# A helical minibinder against glycine cleavage system H protein

The target is the H protein of the glycine cleavage system, a small carrier that shuttles reaction intermediates between enzymes on a lipoyl arm.

Target sequence: MKRYTKTHEWVDENGYVGITEHAQEKLGDIVYVDLPEVGVELKKGDILLSIESVKAASDIYVPVSGKIVEVNEELDSQPELINEDAEGKGWIIKIEFSNKEEFDELMSEEEYKEFLENEGES

Starting binder, a two-helix design of 68 residues: NIREIIEEILRLIEYIMRYIMKIIKKIESGGEDAEEVVEEYLEQIRKLRDMIREKIEELRRAIREASQ

The predicted pose of the binder on its target:
Amino acid sequence: MKRYTKTHEWVDENGYVGITEHAQEKLGDIVYVDLPEVGVELKKGDILLSIESVKAASDIYVPVSGKIVEVNEELDSQPELINEDAEGKGWIIKIEFSNKEEFDELMSEEEYKEFLENEGES
Amino acid sequence: NIREIIEEILRLIEYIMRYIMKIIKKIESGGEDAEEVVEEYLEQIRKLRDMIREKIEELRRAIREASQ
Repeated sequence: MKRYTKTHEWVDENGYVGITEHAQEKLGDIVYVDLPEVGVELKKGDILLSIESVKAASDIYVPVSGKIVEVNEELDSQPELINEDAEGKGWIIKIEFSNKEEFDELMSEEEYKEFLENEGES
Repeated sequence: NIREIIEEILRLIEYIMRYIMKIIKKIESGGEDAEEVVEEYLEQIRKLRDMIREKIEELRRAIREASQ
């Protein structure tokens, strides 16, 4: 089960983190990912890393506080995995939660879909 | 338009430089997988080079249009 942020990140129950399908569509072809180091401790809302496309760079924010315990090293040489499967094989880090309540406070998938519809209507 | 195309080319060149730095660091650290990892980085550099080539053609078209 995934939870979502207003800045288009997802996190699942196991602590895997990435960007949403919506976010990768807006970025276009991703050409570089500056992966963080394992062992870094972050607070919710800290900048996790930048994802780079031909058109733009996007800062990615950590959705929940915790410690990075894994990184997807395939993104070093295959950043396009994010375009191909942003919410699966395109995962970026695994975080060990330091505050489980932060996870429960994020948007559900249905709330995120509703959030996207409201952003598109103005 | 011409400025945006140039800025995109410069960004692609920067990413090539970052992959070159990854290659240097991997060679310095060594390891059994160094040759394979370096080849993967070289493949990314070739993709970025091809993207630059495409952007150069866009630049040529934009310059031609601006000179009318």

The site on the target spans strand residues V31, Y32, E52, S53 and A56, loop residues D29, V54, K55 and Q78, and helical residues D76, S77, P79 and E80. All structures and effects on binding here are computational judgments drawn from a modelled interface, not measurements. Each mutant is built on, and compared with, the best design so far, called the working design. At the outset this is the starting binder, which has no reliable modelled position on the target.

## R18K + R60I

These swaps replace a binder arginine in each helix, neither with a known partner. If they are made, binding to the target is likely to be comparable. The mutant still finds no convincing position, so it says little about either residue, and the starting binder stays.

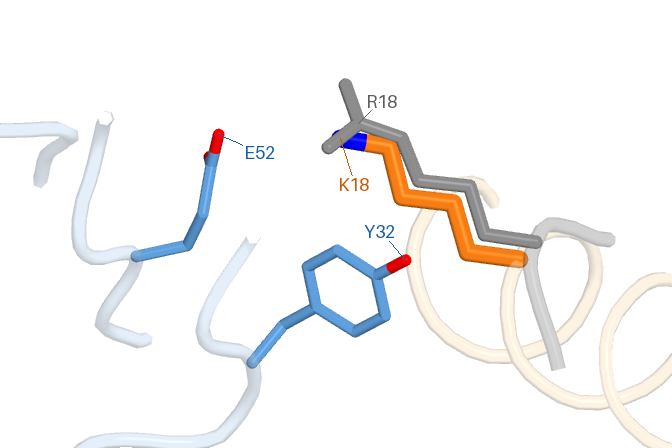
The binder's R18K beside target Y32 and E52, with the old side chain gray, the new one orange and target residues blue. These views use one predicted model apiece and draw its polar contacts as dashes; the description keeps to bonds found in a majority of the models.

## R11E

The binder's R11, in helix 1, also has no assignable contacts yet. Reversing its charge is predicted to disfavor binding. With neither version placed reliably, contacts cannot explain the difference, and the arginine is kept.

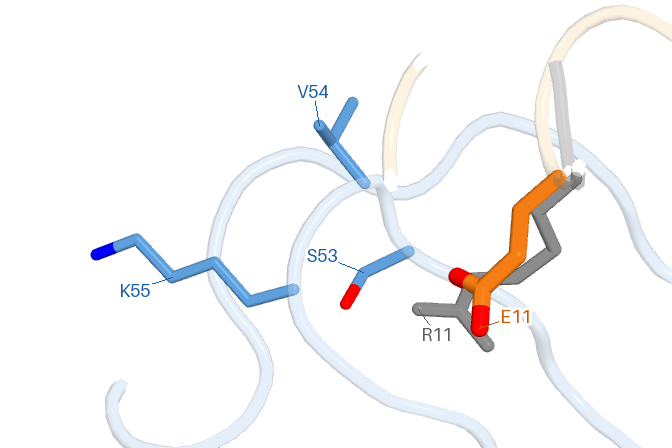
The binder's R11E near target S53, V54 and K55.

## V37K + E40L

The binder's V37 and E40 lie about a turn apart in helix 2, with no defined partners. Were the binder to take on both swaps, the expected result would be improved binding. A credible complex now appears, in which K37 hydrogen-bonds to target S77 and L40 rests against target S77 and Q78. Adding a positive charge and removing a negative one may each suit this acidic surface, though their effects cannot be separated. This mutant becomes the working design.

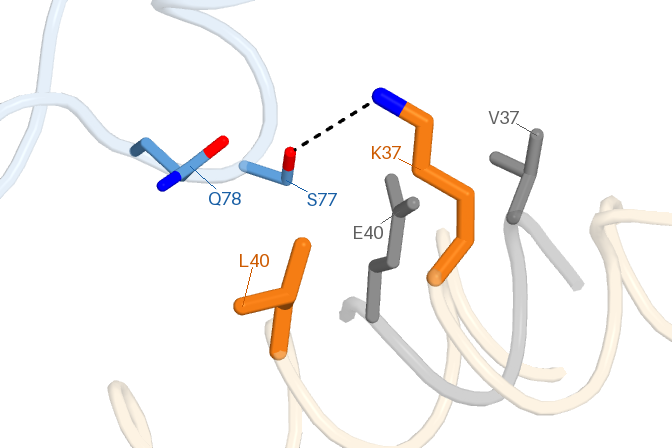
The binder's V37K + E40L with target S77 and Q78.

## Y15A

In helix 1, the binder's Y15 lies against target Y32 and E52 and hydrogen-bonds to the latter. Introducing alanine increases predicted affinity.

The small A15 meets target V31, and the interface rearranges. Binder E8 reaches target V54, binder R11 reaches target K55, and binder R18 forms a salt bridge with target E52. Meanwhile, binder K37, L40 and M51 give up contacts with target S77, Q78 and V54, respectively. The tyrosine probably kept helix 1 from settling, showing how a residue can make good contacts and still obstruct its neighbors. Y15A is carried forward.

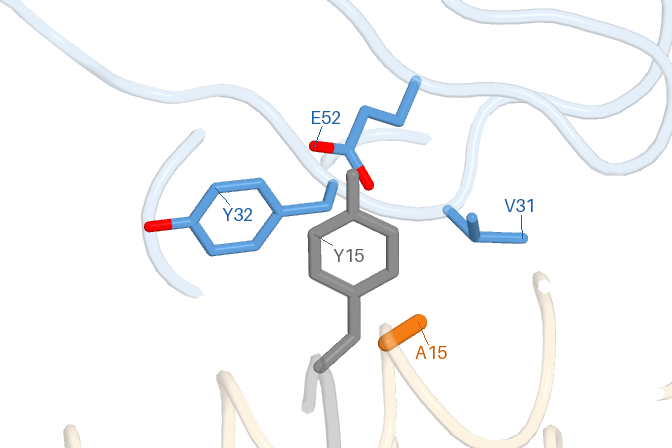
The binder's Y15A with target V31, Y32 and E52.

## L12I + K55R

The binder's L12, in helix 1, only grazes target V31 and V54, and its K55, in helix 2, just brushes target V54. If both swaps are made, binding is likely to be better. I12 fits against target V54 and R55 forms a salt bridge with target D29, although binder L40 eases away from target S77. Closer nonpolar packing and the new charge pair are both plausible contributors. Both swaps join the working design.

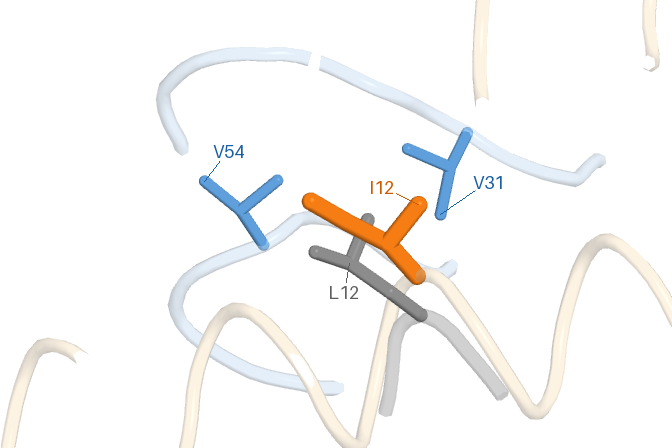
The binder's L12I with target V31 and V54.

## R11K + R55Y

The binder's R11 now lies along target V54 and K55 and hydrogen-bonds to their backbone, while binder R55 pairs with target D29. These swaps are predicted to disfavor binding. K11 still touches target V54 but loses the backbone bonds. Y55 meets target V54 and hydrogen-bonds to D29, without the charge attraction. Either loss could outweigh the added packing, and both arginines stay.

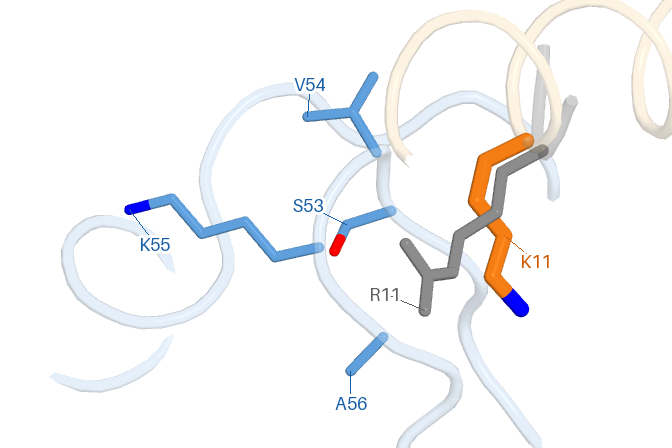
The binder's R11K with target S53, V54, K55 and A56.

## E8K + R18E

In helix 1, the binder's E8 rests on target V54, and its R18 lies against target Y32 and E52, salt-bridged to the glutamate. Were both charges reversed, the predicted result would be a large loss of binding. K8 and E18 still touch target V54 and Y32, respectively, but the salt bridge is gone. Binder R11 also shifts toward target A56 and loses its bond to the V54 backbone. Placing an acid near target E52 probably adds repulsion. The mutant is set aside.

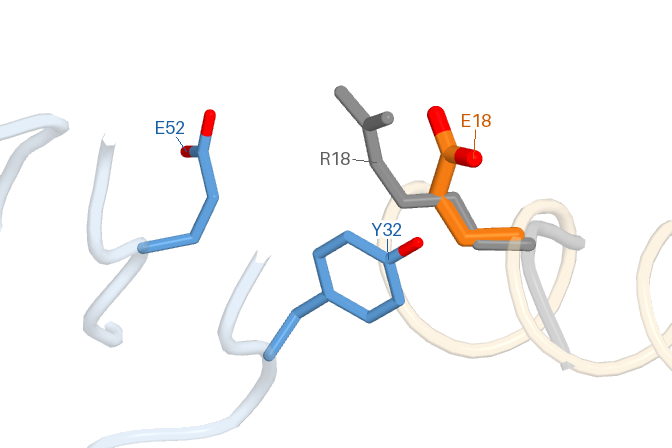
The binder's R18E with target Y32 and E52.

## E8R + Y41R + L48M

Binder E8 contacts target V54. In helix 2, binder Y41 covers target D76 and S77 and hydrogen-bonds to D76, while binder L48 sits on target V31. Introducing these swaps sharply decreases predicted affinity. The binder no longer has a reliable position, perhaps because separate parts of the interface are disturbed at once. No single swap can be blamed, and none is kept.

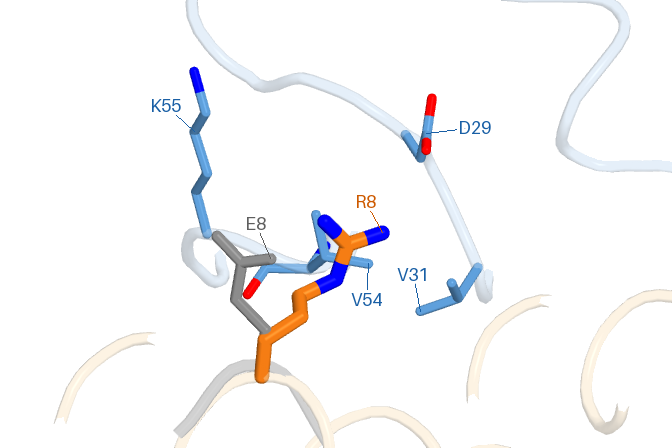
The binder's E8R, with the mutant laid onto the earlier design's pose, near target D29, V31, V54 and K55.

## E8K

Here the binder's E8, which leans on target V54, changes alone. If it becomes lysine, binding is likely to be poorer. K8 only skims target V54, and binder R11 gains contact with target A56. Glutamate may be preferred because it complements the nearby positive charges of target K55 and binder R11. The loss is smaller than with E8K + R18E, suggesting that R18E carries its own cost. E8 stays.

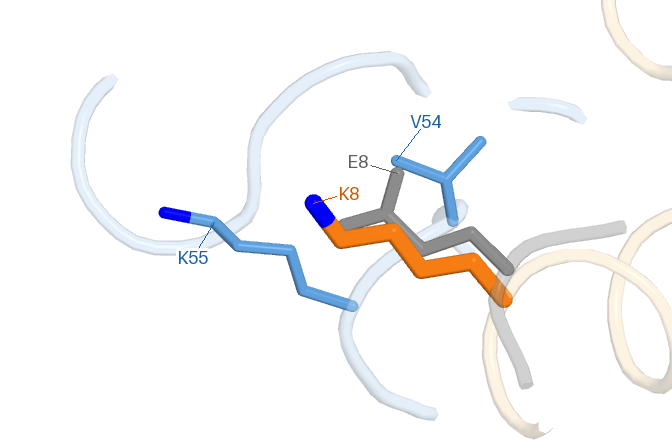
The binder's E8K with target V54 and K55.

## E8K + R18K + K37E

In the working design, binder E8 touches target V54, binder R18 meets target Y32 and E52, and binder K37 forms a salt bridge with target D76. This combination is predicted to strongly disfavor binding.

K8 still meets target V54, and K18 preserves both the Y32 contact and the E52 salt bridge. E37, however, has no steady partner, and binder Y41 loses its hold on target D76. Binder E14 also comes close to the like-charged target E52. Disruption around D76 plausibly adds to the cost of E8K, and the working design stands.

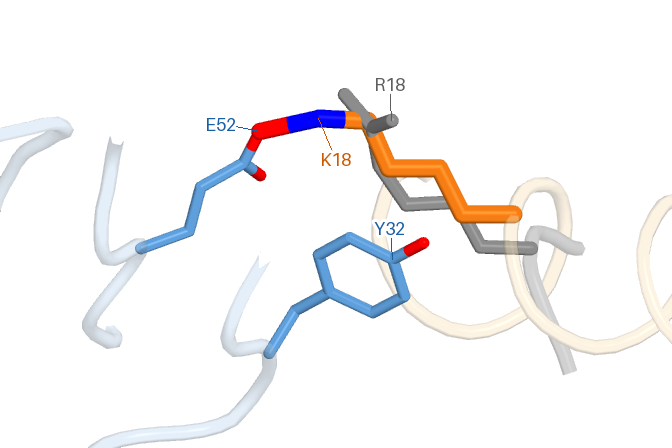
The binder's R18K with target Y32 and E52.

## R18Y + L40M

Binder R18 lies on target Y32 and pairs with E52, while binder L40 makes only glancing contact with target S77. Were the binder to take on these swaps, a loss of binding would be expected.

Y18 lies against target Y32 and D34 and hydrogen-bonds to the V33 backbone, and M40 reaches target S77. Binder R11 takes over the salt bridge with target E52 but lets go of the V54 backbone. Binder E8 and K22 lose target V54 and Y32, respectively, and binder E14 approaches target E52. The new contacts seem to come at the expense of helix 1's fit, and neither swap is kept.

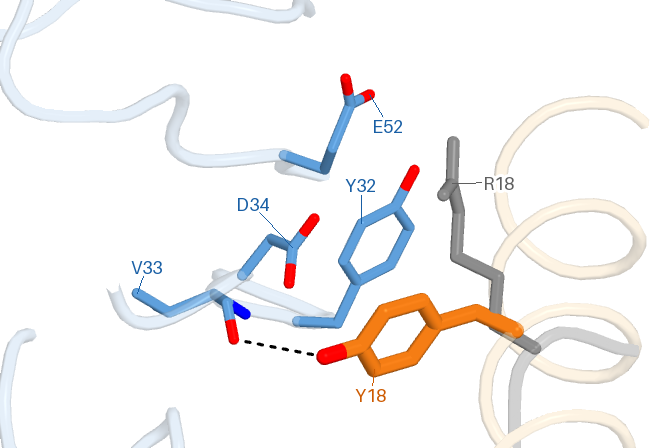
The binder's R18Y with target Y32, V33, D34 and E52.

## E8A + R11K

Binder E8 and R11 both contact target V54, with R11 also lying on target K55 and bonding to the backbone of both. Introducing these swaps decreases predicted affinity. A8 hardly reaches the valine, K11 keeps the packing without the hydrogen bonds, and binder E14 nears target E52. Positive charge at position 11 may not suffice, since lysine lacks arginine's broad array of hydrogen-bond donors, but E8A could share the blame. The working design is unchanged.

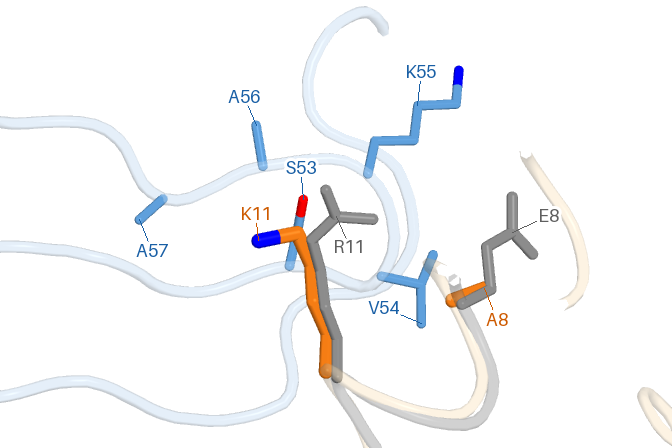
The binder's E8A + R11K with target S53, V54, K55, A56 and A57.

## R11D

This swap alters only the binder's R11, which grips the loop at target V54 and K55. If it is made, binding is likely to be far poorer. D11 merely brushes target S53 and V54. Aspartate is short and cannot donate hydrogen bonds to backbone carbonyls, which probably explains the loss. The result agrees in direction with R11E, and arginine stays.

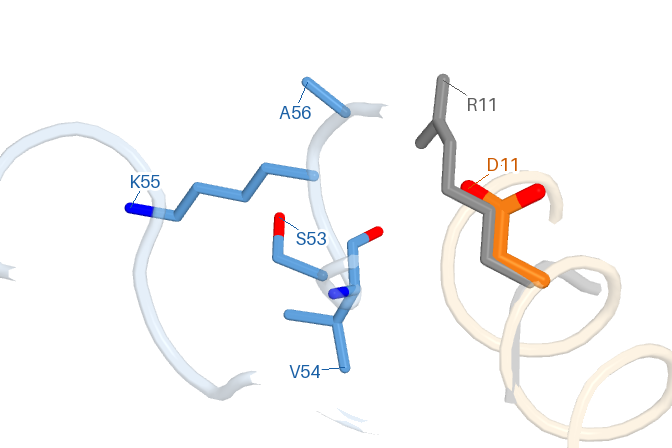
The binder's R11D with target S53, V54, K55 and A56.

## R11K + M51F

Binder R11 bonds to the target's V54 and K55 backbone, and binder M51, in helix 2, lies across target D29 and V31. The pair of swaps is predicted to strongly disfavor binding.

K11 moves onto target K55 and A56 without backbone bonds, while F51 keeps methionine's partners. Binder E8 leaves target V54, binder E14 approaches target E52, and binder Q44 gains a bond to the target's V31 backbone. The rigid ring may shift the binder and compound the loss of arginine, though it is not tested alone. Neither swap is kept.

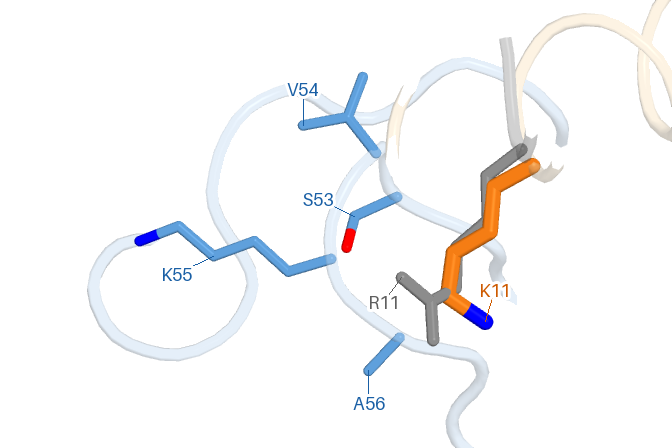
The binder's R11K with target S53, V54, K55 and A56.

## R18K + L40E + K47Y

Binder R18 engages target Y32 and E52. In helix 2, binder L40 scarcely meets target S77, and binder K47 forms a salt bridge with target E80. Were all three swaps made, the predicted result would be improved binding.

K18 retains the Y32 contact and the E52 salt bridge. E40, which restores the starting residue, hydrogen-bonds to target S77, and Y47 lies against target E80. Binder Q44 leaves target P79 to rest on S77 and hydrogen-bond to E80. This polar network around the target helix may more than repay the lost salt bridge, though no swap can be credited alone. All three enter the working design.

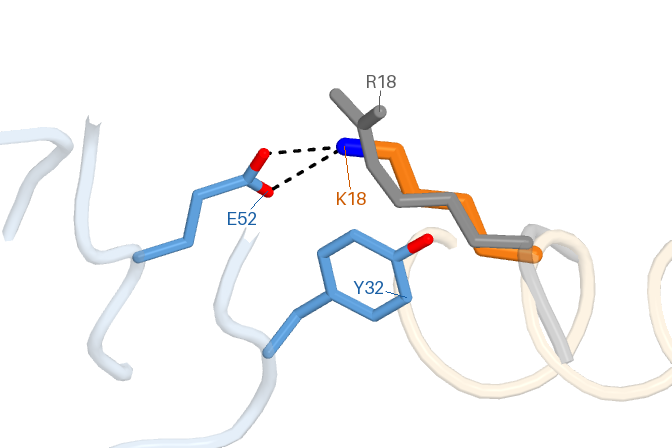
The binder's R18K with target Y32 and E52.

## Y41N + R55W

Binder Y41 covers target D76 and S77 and bonds to D76, while binder R55 pairs with target D29. Introducing these swaps greatly decreases predicted affinity, and the complex can no longer be modelled reliably. Asparagine probably lacks tyrosine's reach, and tryptophan cannot form a salt bridge. Both mutants that replace Y41 lose their placement, but each carries other swaps too. The working design stands.

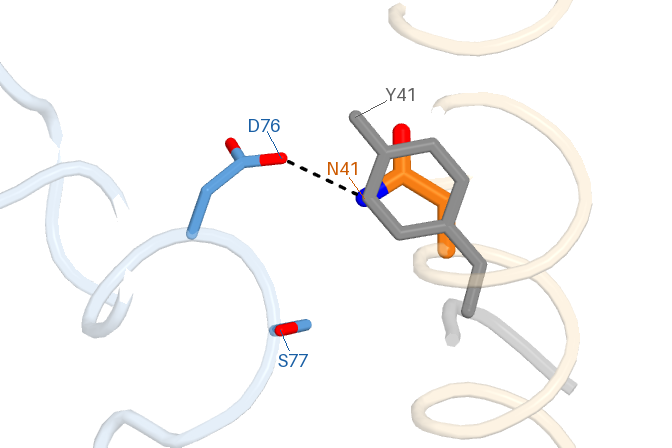
The binder's Y41N with target D76 and S77.

## Q44N + L48M

Binder Q44 rests on target S77 and hydrogen-bonds to E80, and binder L48 sits on target V31. If these swaps are made, binding is likely to be far poorer. N44, one methylene shorter, loses the hydrogen bond and only grazes target V31, S77, P79 and E80, while M48 still meets V31. The contacts point to lost reach at position 44, although methionine may contribute. Neither swap is kept.

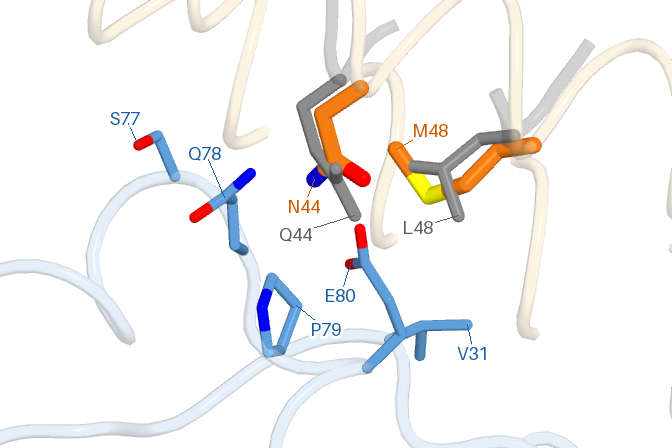
The binder's Q44N + L48M with target V31, S77, Q78, P79 and E80.

## The final design

The best design overall is the one produced by R18K + L40E + K47Y. It differs from the start by L12I + Y15A + R18K + V37K + K47Y + K55R, has a confidently modelled interface, and is predicted to bind far better.

Final sequence: NIREIIEEILRIIEAIMKYIMKIIKKIESGGEDAEEKVEEYLEQIRYLRDMIRERIEELRRAIREASQ

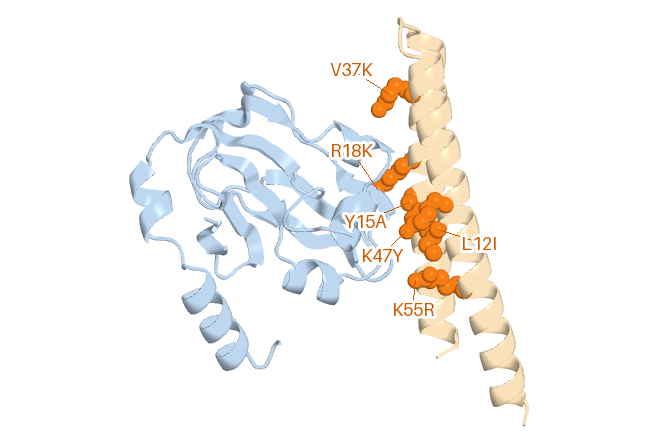
The whole final complex, with the target pale blue, the binder pale orange and side chains that differ from the start shown as orange spheres.

## What this target wants from a binder

The predictions favor a modest nonpolar center, with binder A15, L48 and M51 on target V31 and binder I12 on target V54. Position 15 does better with alanine than tyrosine. At the V54 and K55 loop, they favor arginine at binder position 11 to bond with the backbone, and glutamate at position 8.

Around this center, the modelled interface sets positive side chains against the target's acids: binder K18 with E52, K22 and K37 with D76, and R55 with D29. Binder Y19 and Y41 also hydrogen-bond to target D76, and Y19 joins K18 and K22 on target Y32. Near target S77 and E80, the favored arrangement uses binder E40 and Q44 for hydrogen bonds and Y47 for packing.

The clearest things to avoid, by these predictions, are an acid at binder position 11, lysine at 8 and a bulky ring at 15. Evidence from combined swaps also argues against lysine at 11, acids at 18 or 37, aromatic rings at 18, 51 or 55, replacing Y41, and shortening Q44.